The binder covers a mostly helical patch on a Rid family hydrolase from Mycobacteriales, where small hydrophobic side chains lie among charged ones, with loops on either side.

Target sequence: MFSNARVVGDQFFLSGMHAGGPDGIVGGADPYRQAVEAFRRVRVLTEACGATVADIVVLRIYLTDIADKAAVGRARSEVFTGAAPCSTLVEVSGLVDPGLTVEIEAQGVAHGVRAAGQNIPF

The starting binder is a nanobody, numbered straight along its chain: QVQLVETGGGLVQPGGSLRLSCTASGFTLSSEFVTWYRQAPGKQRELVAVIFGGSGATNYTDSVRGRFTISRDNTKNMVYLQMNSLKPEDTAVYYCNVLSATSWGQGTQVTVSS

Predicted starting complex, target first:
Amino acid sequence: MFSNARVVGDQFFLSGMHAGGPDGIVGGADPYRQAVEAFRRVRVLTEACGATVADIVVLRIYLTDIADKAAVGRARSEVFTGAAPCSTLVEVSGLVDPGLTVEIEAQGVAHGVRAAGQNIPF
Amino acid sequence: QVQLVETGGGLVQPGGSLRLSCTASGFTLSSEFVTWYRQAPGKQRELVAVIFGGSGATNYTDSVRGRFTISRDNTKNMVYLQMNSLKPEDTAVYYCNVLSATSWGQGTQVTVSS
């Protein structure tokens, strides 16, 4: 068993998000569409922690094919329109389901947004 | 096919209480990130409460904090939303969802009226 997210002080840590689920893979074989769904899940968990995507400091992006980095990078740029987080993007030999092409791990700090008066609990 | 079913809604007077239930068919809720949302007529769906998988930590929107409690019963594969001190502004259709779901259930109507 593992946690979807952990909050320690002002820091939040998300488990890696991907497009998989009991009904199959959202986006099918398309790495852009899989990344869009993975980022949607990152956003939902971030907001449940009391933060926004602007509070994300670090991304770790795992691909099964490095040729997909441009498509996944497009999905990333659609989410992070201000100051972008630090980002590591690497190829791995596989993810938990062979149809998955991308997994995204995120962590950040909520306090900075709250200090600017942008404290929105959800 | 992931399906979530909401029950327990009804008509209640201000100050009253209701307990909503969320059940799943085809999978277990025990480790899932489960959310309750609500949608009033003419408004967008808004997040009400969450319970995190693993840790069991909870969070709430400010308008319900202290009045609503989300909880999980793994023996029954259920998640609940206990709603106390209900106000007319809590009137809405309530939905539960999990992170991986691609569609919404039918929801359960809560009406708070004199």

Its F33 (CDR1), V50 and F52 (CDR2), and L99 (CDR3) lie along the target's V44, L45 and A48, while framework V2 reaches the target loop at P22 and D23. All the structures and binding effects here come from computation, not from experiment. Each design is built on, and compared with, the best one so far, which I call the reference. Substitutions are always in the binder.

The first design is F33->Y, at a ring that rests on the target's V44, L45 and A48. It is predicted to impair binding severely. The model cannot place the binder reliably, so there are no new contacts to read. Possibly the added hydroxyl finds neither room nor a partner on this nonpolar spot.

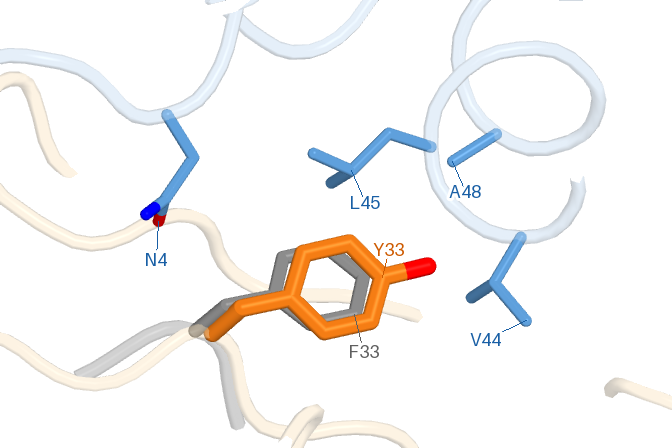
F33->Y near the target's V44, L45 and A48, with the old side chain gray, the new one orange and target residues blue. Only one of the repeated predictions is pictured each time, with dashes for its possible hydrogen bonds; only those that persist from model to model count as bonds in the text.

S100->W changes a CDR3 serine that only brushes the target's G20, G21, P22 and R41. This is predicted to improve binding, and it becomes the reference. The tryptophan lies against target P22 and binder T102 gains contact with target V26, although binder V2 loses its P22 contact and its hydrogen bond to D23. Aromatic rings stack well on proline, which may explain the gain.

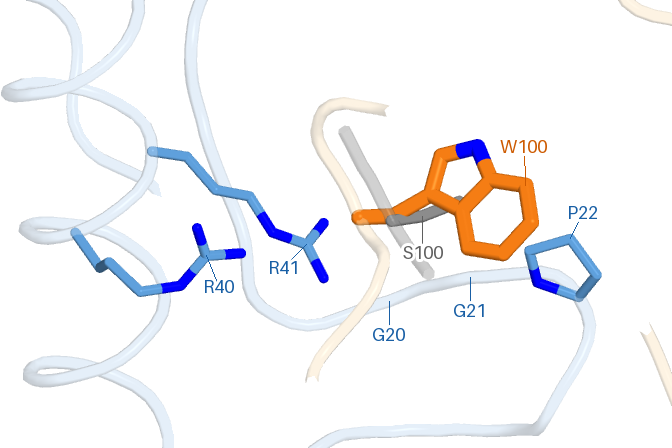
S100->W beside the target's G20, G21, P22 and R41.

W100->N puts a small amide in place of that ring on the target's P22. The calculation strongly disfavors it. Asparagine touches target G21 and P22, but the binder shifts and its T102 leaves target V26. Merely reaching the loop seems insufficient without a broad face to cover it.

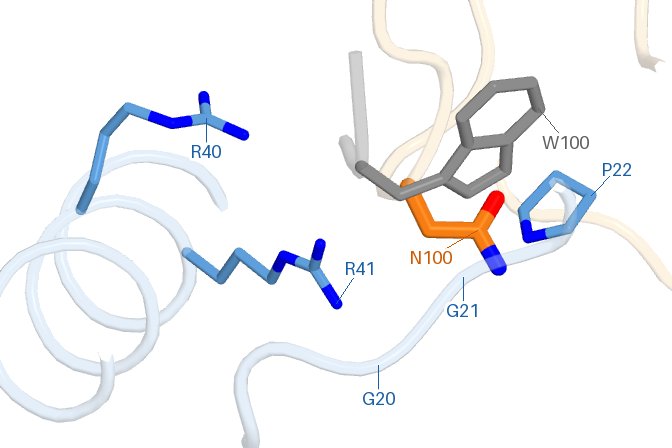
W100->N with the target's G21 and P22.

In N59->Y + T102->Y, the CDR2 asparagine hydrogen bonds to the backbone of target A48, and the CDR3 threonine contacts target V26. The pair is predicted to be very damaging. No dependable binding arrangement emerges. Either tyrosine could be too large for its site, and this design cannot tell us which.

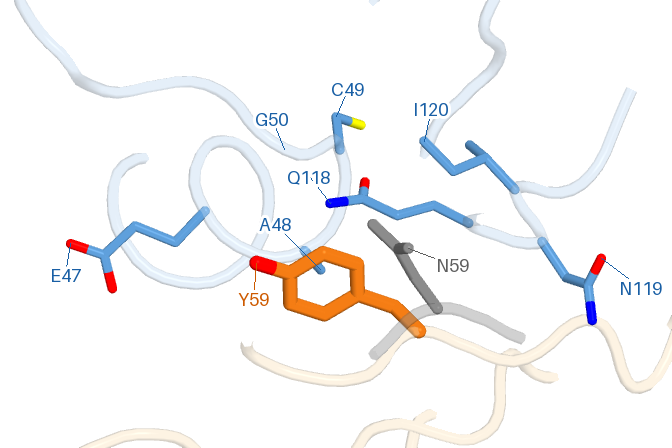
N59->Y near the target's A48, C49 and G50.

A101->L alters a CDR3 residue whose backbone hydrogen bonds to the target's R40. It is predicted to be tolerated, with essentially no change, so the reference keeps alanine. Leucine makes only glancing contact with R40, suggesting that a longer side chain has little to grip here.

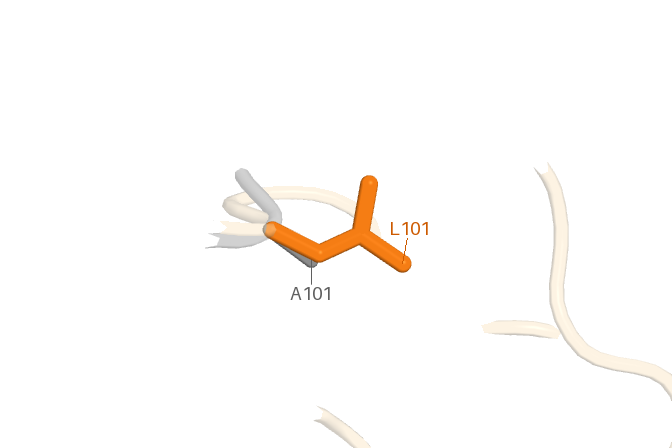
A101->L, with no target residue close enough to be drawn.

F33->L + T102->P replaces the ring on the target's V44, L45 and A48 and the threonine on its V26. Together they are predicted to be advantageous, and both enter the reference. L33 just grazes target N4 and L45, while P102 keeps the V26 contact. The framework now engages, with binder Y37 hydrogen bonding to target E47 and binder L47 resting against it, although binder R65 comes near the like-charged target R114. Binder F52, G53 and L99 lose their contacts with target A5, N4 and M17, respectively. A smaller residue at 33 may let the binder settle differently, and proline may stiffen CDR3, but the credit belongs to the pair.

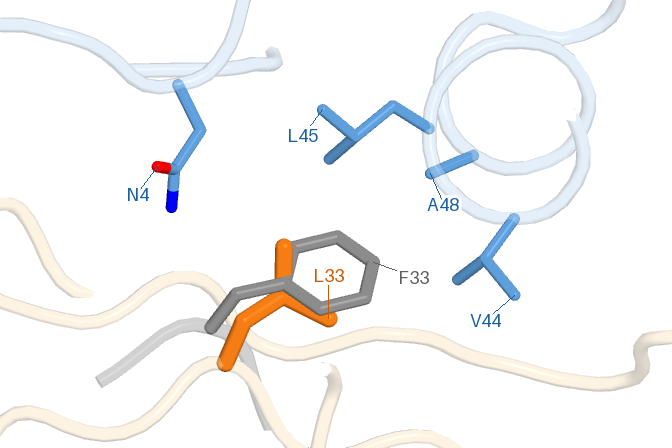
F33->L near the target's N4, V44, L45 and A48.

F52->Y adds a hydroxyl to the CDR2 ring that now sits against the target's A48 and F122. It is predicted to impair binding substantially. Tyrosine still touches A48 and hydrogen bonds to its backbone, but loses F122. The new bond apparently does not make up for disturbing the nonpolar fit.

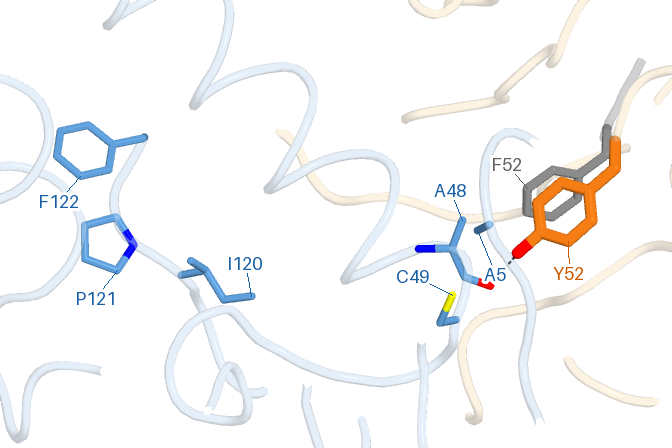
F52->Y with the target's A48, C49 and F122.

Next is P102->E, at the proline touching the target's V26. This is heavily disfavored by the calculation. Glutamate still reaches V26, but the hydrogen bonds from binder Y37 to target E47 and from binder A101 to target R40 disappear. A looser CDR3 could be responsible, as could a negative charge near the target's V26 and E37.

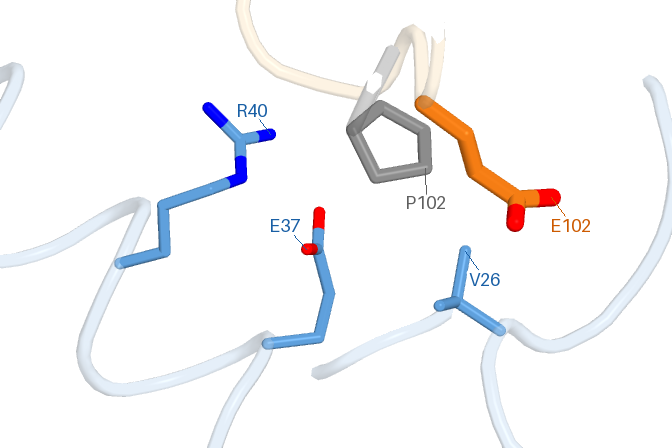
P102->E near the target's V26, E37 and R40.

L33->F + F52->W changes the leucine that grazes target N4 and L45 and the ring on target A48 and F122. The combination is predicted to impair binding. The restored F33 contacts target L45, A48 and F122, while W52 keeps only F122. Two large rings may compete for the same space, though their separate effects are unknown.

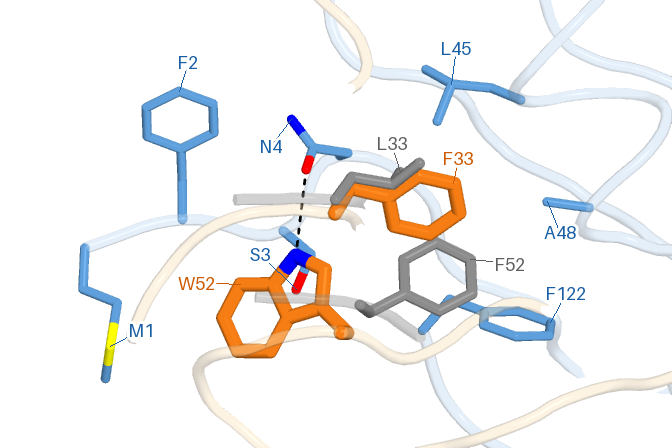
L33->F + F52->W around the target's L45, A48 and F122.

In A57->V + L99->W, the CDR2 alanine is only lightly in touch with target F122. The leucine lies against target R41, V44 and L45, with its backbone hydrogen bonded to R40. The prediction is that this is highly damaging. V57 skims target Q118, and W99 adds target N4 and M17 but gives up V44. Binder L33, F52 and S55 find new contacts, while Y37 and N59 lose their hydrogen bonds and P102 leaves target V26. The added bulk may be levering the binder out of its seat.

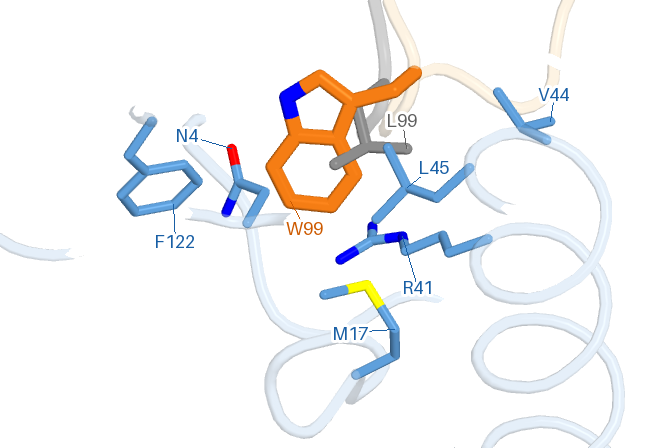
L99->W among the target's N4, M17, R41, V44 and L45.

F52->L + L99->F swaps residue types between the binder's contact with target A48 and F122 and its contact with R41, V44 and L45. The calculation disfavors the swap by a wide margin. L52 merely brushes target I120, F99 extends to target N4 and M17, and the binder moves, bringing its W100 against target R41. The composition is unchanged, so what seems to matter is which shape goes where.

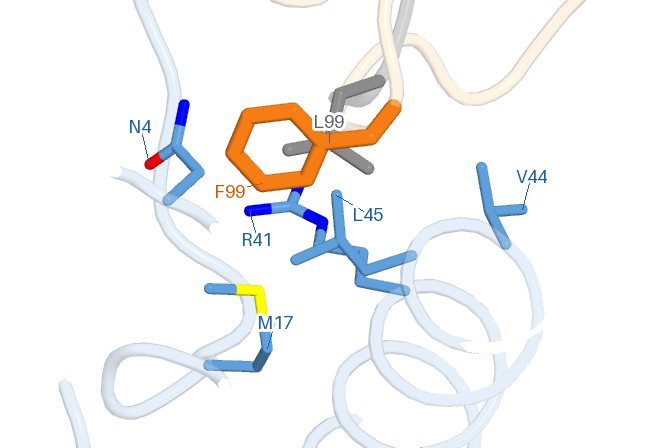
L99->F with the target's N4, M17, R41, V44 and L45.

L33->I + N59->S changes the light contact with target N4 and L45 and the hydrogen bond donor to the target's A48 backbone. These substitutions are predicted to be damaging. I33 rests on N4, and S59 both keeps the hydrogen bond and touches A48, but binder Y37 loses its bond to target E47. That loss may contribute, although the local contacts offer no clear explanation.

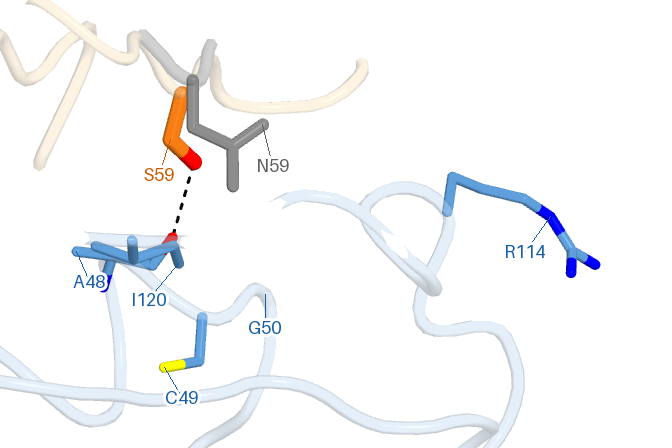
N59->S beside the target's A48, C49 and G50.

L99->F + P102->T replaces the leucine on target R41, V44 and L45 and returns the residue on target V26 to threonine. Binding is predicted to be impaired. F99 adds target N4 and M17, T102 holds V26, and binder V2 and L33 gain contacts. Binder R65 moves away from target R114, but the bond from binder Y37 to target E47 goes too. The extra contacts may come at the price of a poorer overall fit, and either substitution could be the cause.

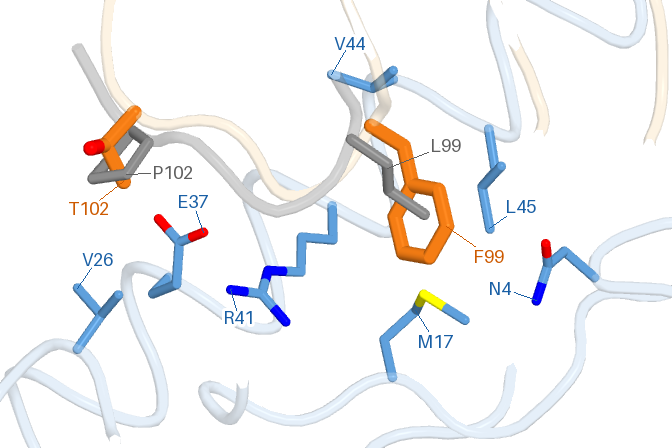
L99->F + P102->T with the target's M17, V26, R41, V44 and L45.

W100->D replaces the tryptophan that covers target P22 and, in this reference, hydrogen bonds through its backbone to target R41. It is predicted to impair binding greatly. Aspartate keeps that bond and forms a salt bridge with R41, while binder F27 and V2 pick up target P22 and D23. However, binder Y37 and A101 lose their hydrogen bonds. A salt bridge that probably faces solvent looks like a poor trade for a ring on proline.

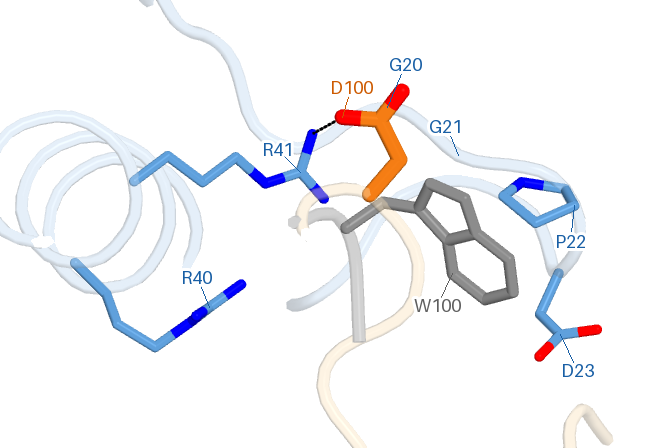
W100->D near the target's P22, D23, R40 and R41.

L99->W now comes alone, at the leucine lying on the target's R41, V44 and L45. The calculation strongly disfavors it. Again tryptophan reaches target N4 and M17 while losing V44, and binder Y37 lets go of target E47. New contacts from binder L33 to target A48 and from the W100 backbone to target R40 do not compensate. This substitution needs no help from A57->V to do harm, probably because the ring is too big.

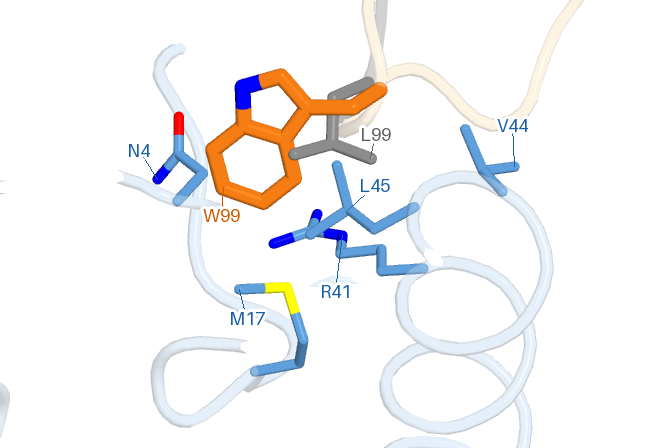
L99->W with the target's N4, M17, R41, V44 and L45.

F52->L, also alone, removes the ring from the target's A48 and F122. It is predicted to be very damaging. Leucine keeps F122 but not A48, and the binder shifts, its L99 gaining target M17 and its R65 leaving target R114. Hydrophobicity alone seems inadequate here, since phenylalanine spans both partners and leucine does not.

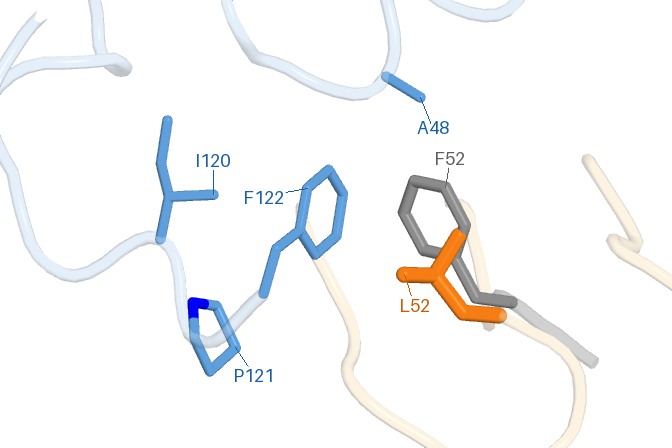
F52->L near the target's A48, I120 and F122.

F52->M + L99->Y again changes the residues on target A48 and F122 and on target R41, V44 and L45. This pair is predicted to impair binding severely. M52 retains only A48, and Y99 spreads to target N4 and M17. The binder is displaced, gaining contacts through V2 and L33 but losing the Y37 and N59 hydrogen bonds and the P102 contact with target V26. Lost coverage at 52 and crowding at 99 could both contribute.

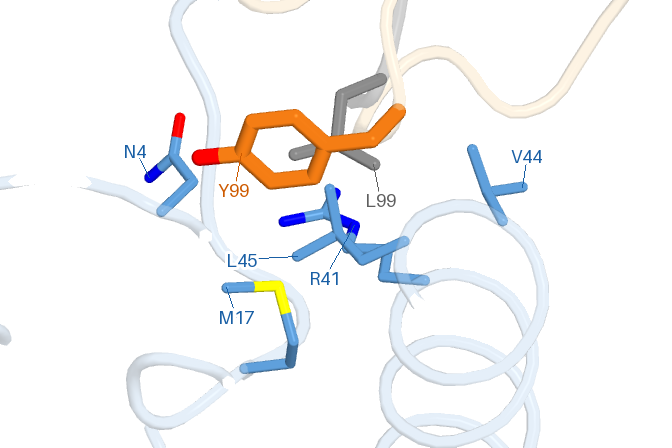
L99->Y among the target's N4, M17, R41, V44 and L45.

L33->W + F52->Y enlarges the leucine near target N4 and L45 and adds a hydroxyl to the ring on target A48 and F122. The calculation finds the pair far less favorable than the reference. It yields no trustworthy placement of the binder. F52->Y is already strongly disfavored alone, so the tryptophan's share is uncertain.

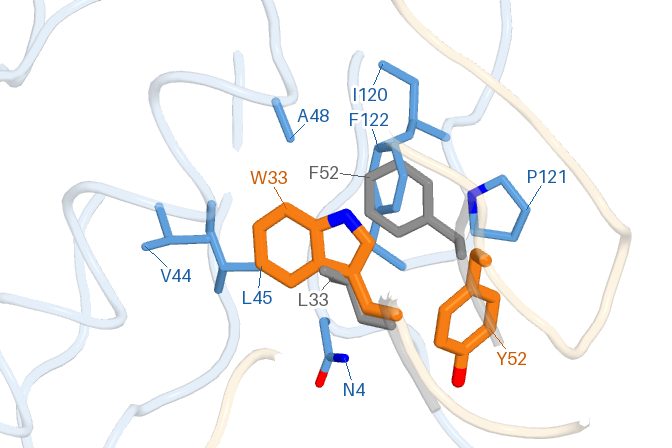
L33->W + F52->Y near the target's N4, L45, A48 and F122.

The best design overall carries F33->L + S100->W + T102->P. It is predicted to bind far better than the starting nanobody, although confidence in its modelled interface is only moderate.

Final sequence: QVQLVETGGGLVQPGGSLRLSCTASGFTLSSELVTWYRQAPGKQRELVAVIFGGSGATNYTDSVRGRFTISRDNTKNMVYLQMNSLKPEDTAVYYCNVLWAPSWGQGTQVTVSS

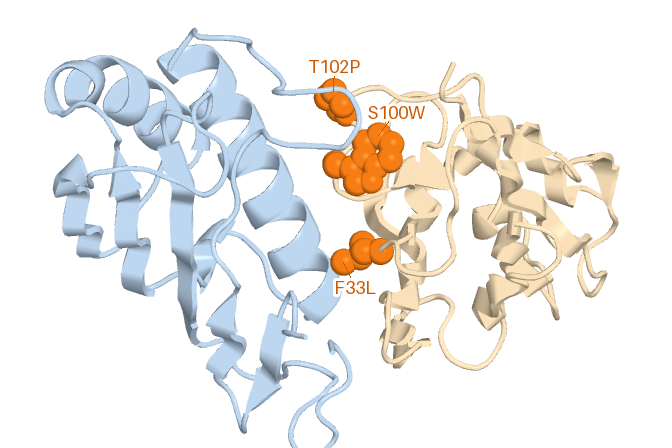
The whole final complex, with the target pale blue, the binder pale orange and the side chains that differ from the start as orange spheres.

For this target, the predictions favor closely fitted nonpolar side chains at three binder positions: leucine at 99 against the target's R41, V44 and L45, phenylalanine at 52 spanning its A48 and F122, and tryptophan at 100 over its P22. Leucine at 33 and proline at 102, the latter on target V26, are favored as a pair. Around these, the preferred model has hydrogen bonds from the CDR3 backbone to target R40 and R41, from binder N59 to the target's A48 backbone, and from binder Y37 to target E47, a bond missing in many disfavored designs.

The predictions argue against aromatic rings at binder position 99, tyrosine at 33 or 52, leucine at 52, small polar or acidic residues at 100, and glutamate at 102, while leucine at 101 brings no gain. They favor preserving the fit along the target helix over adding a hydrogen bond, a salt bridge or more bulk at its expense.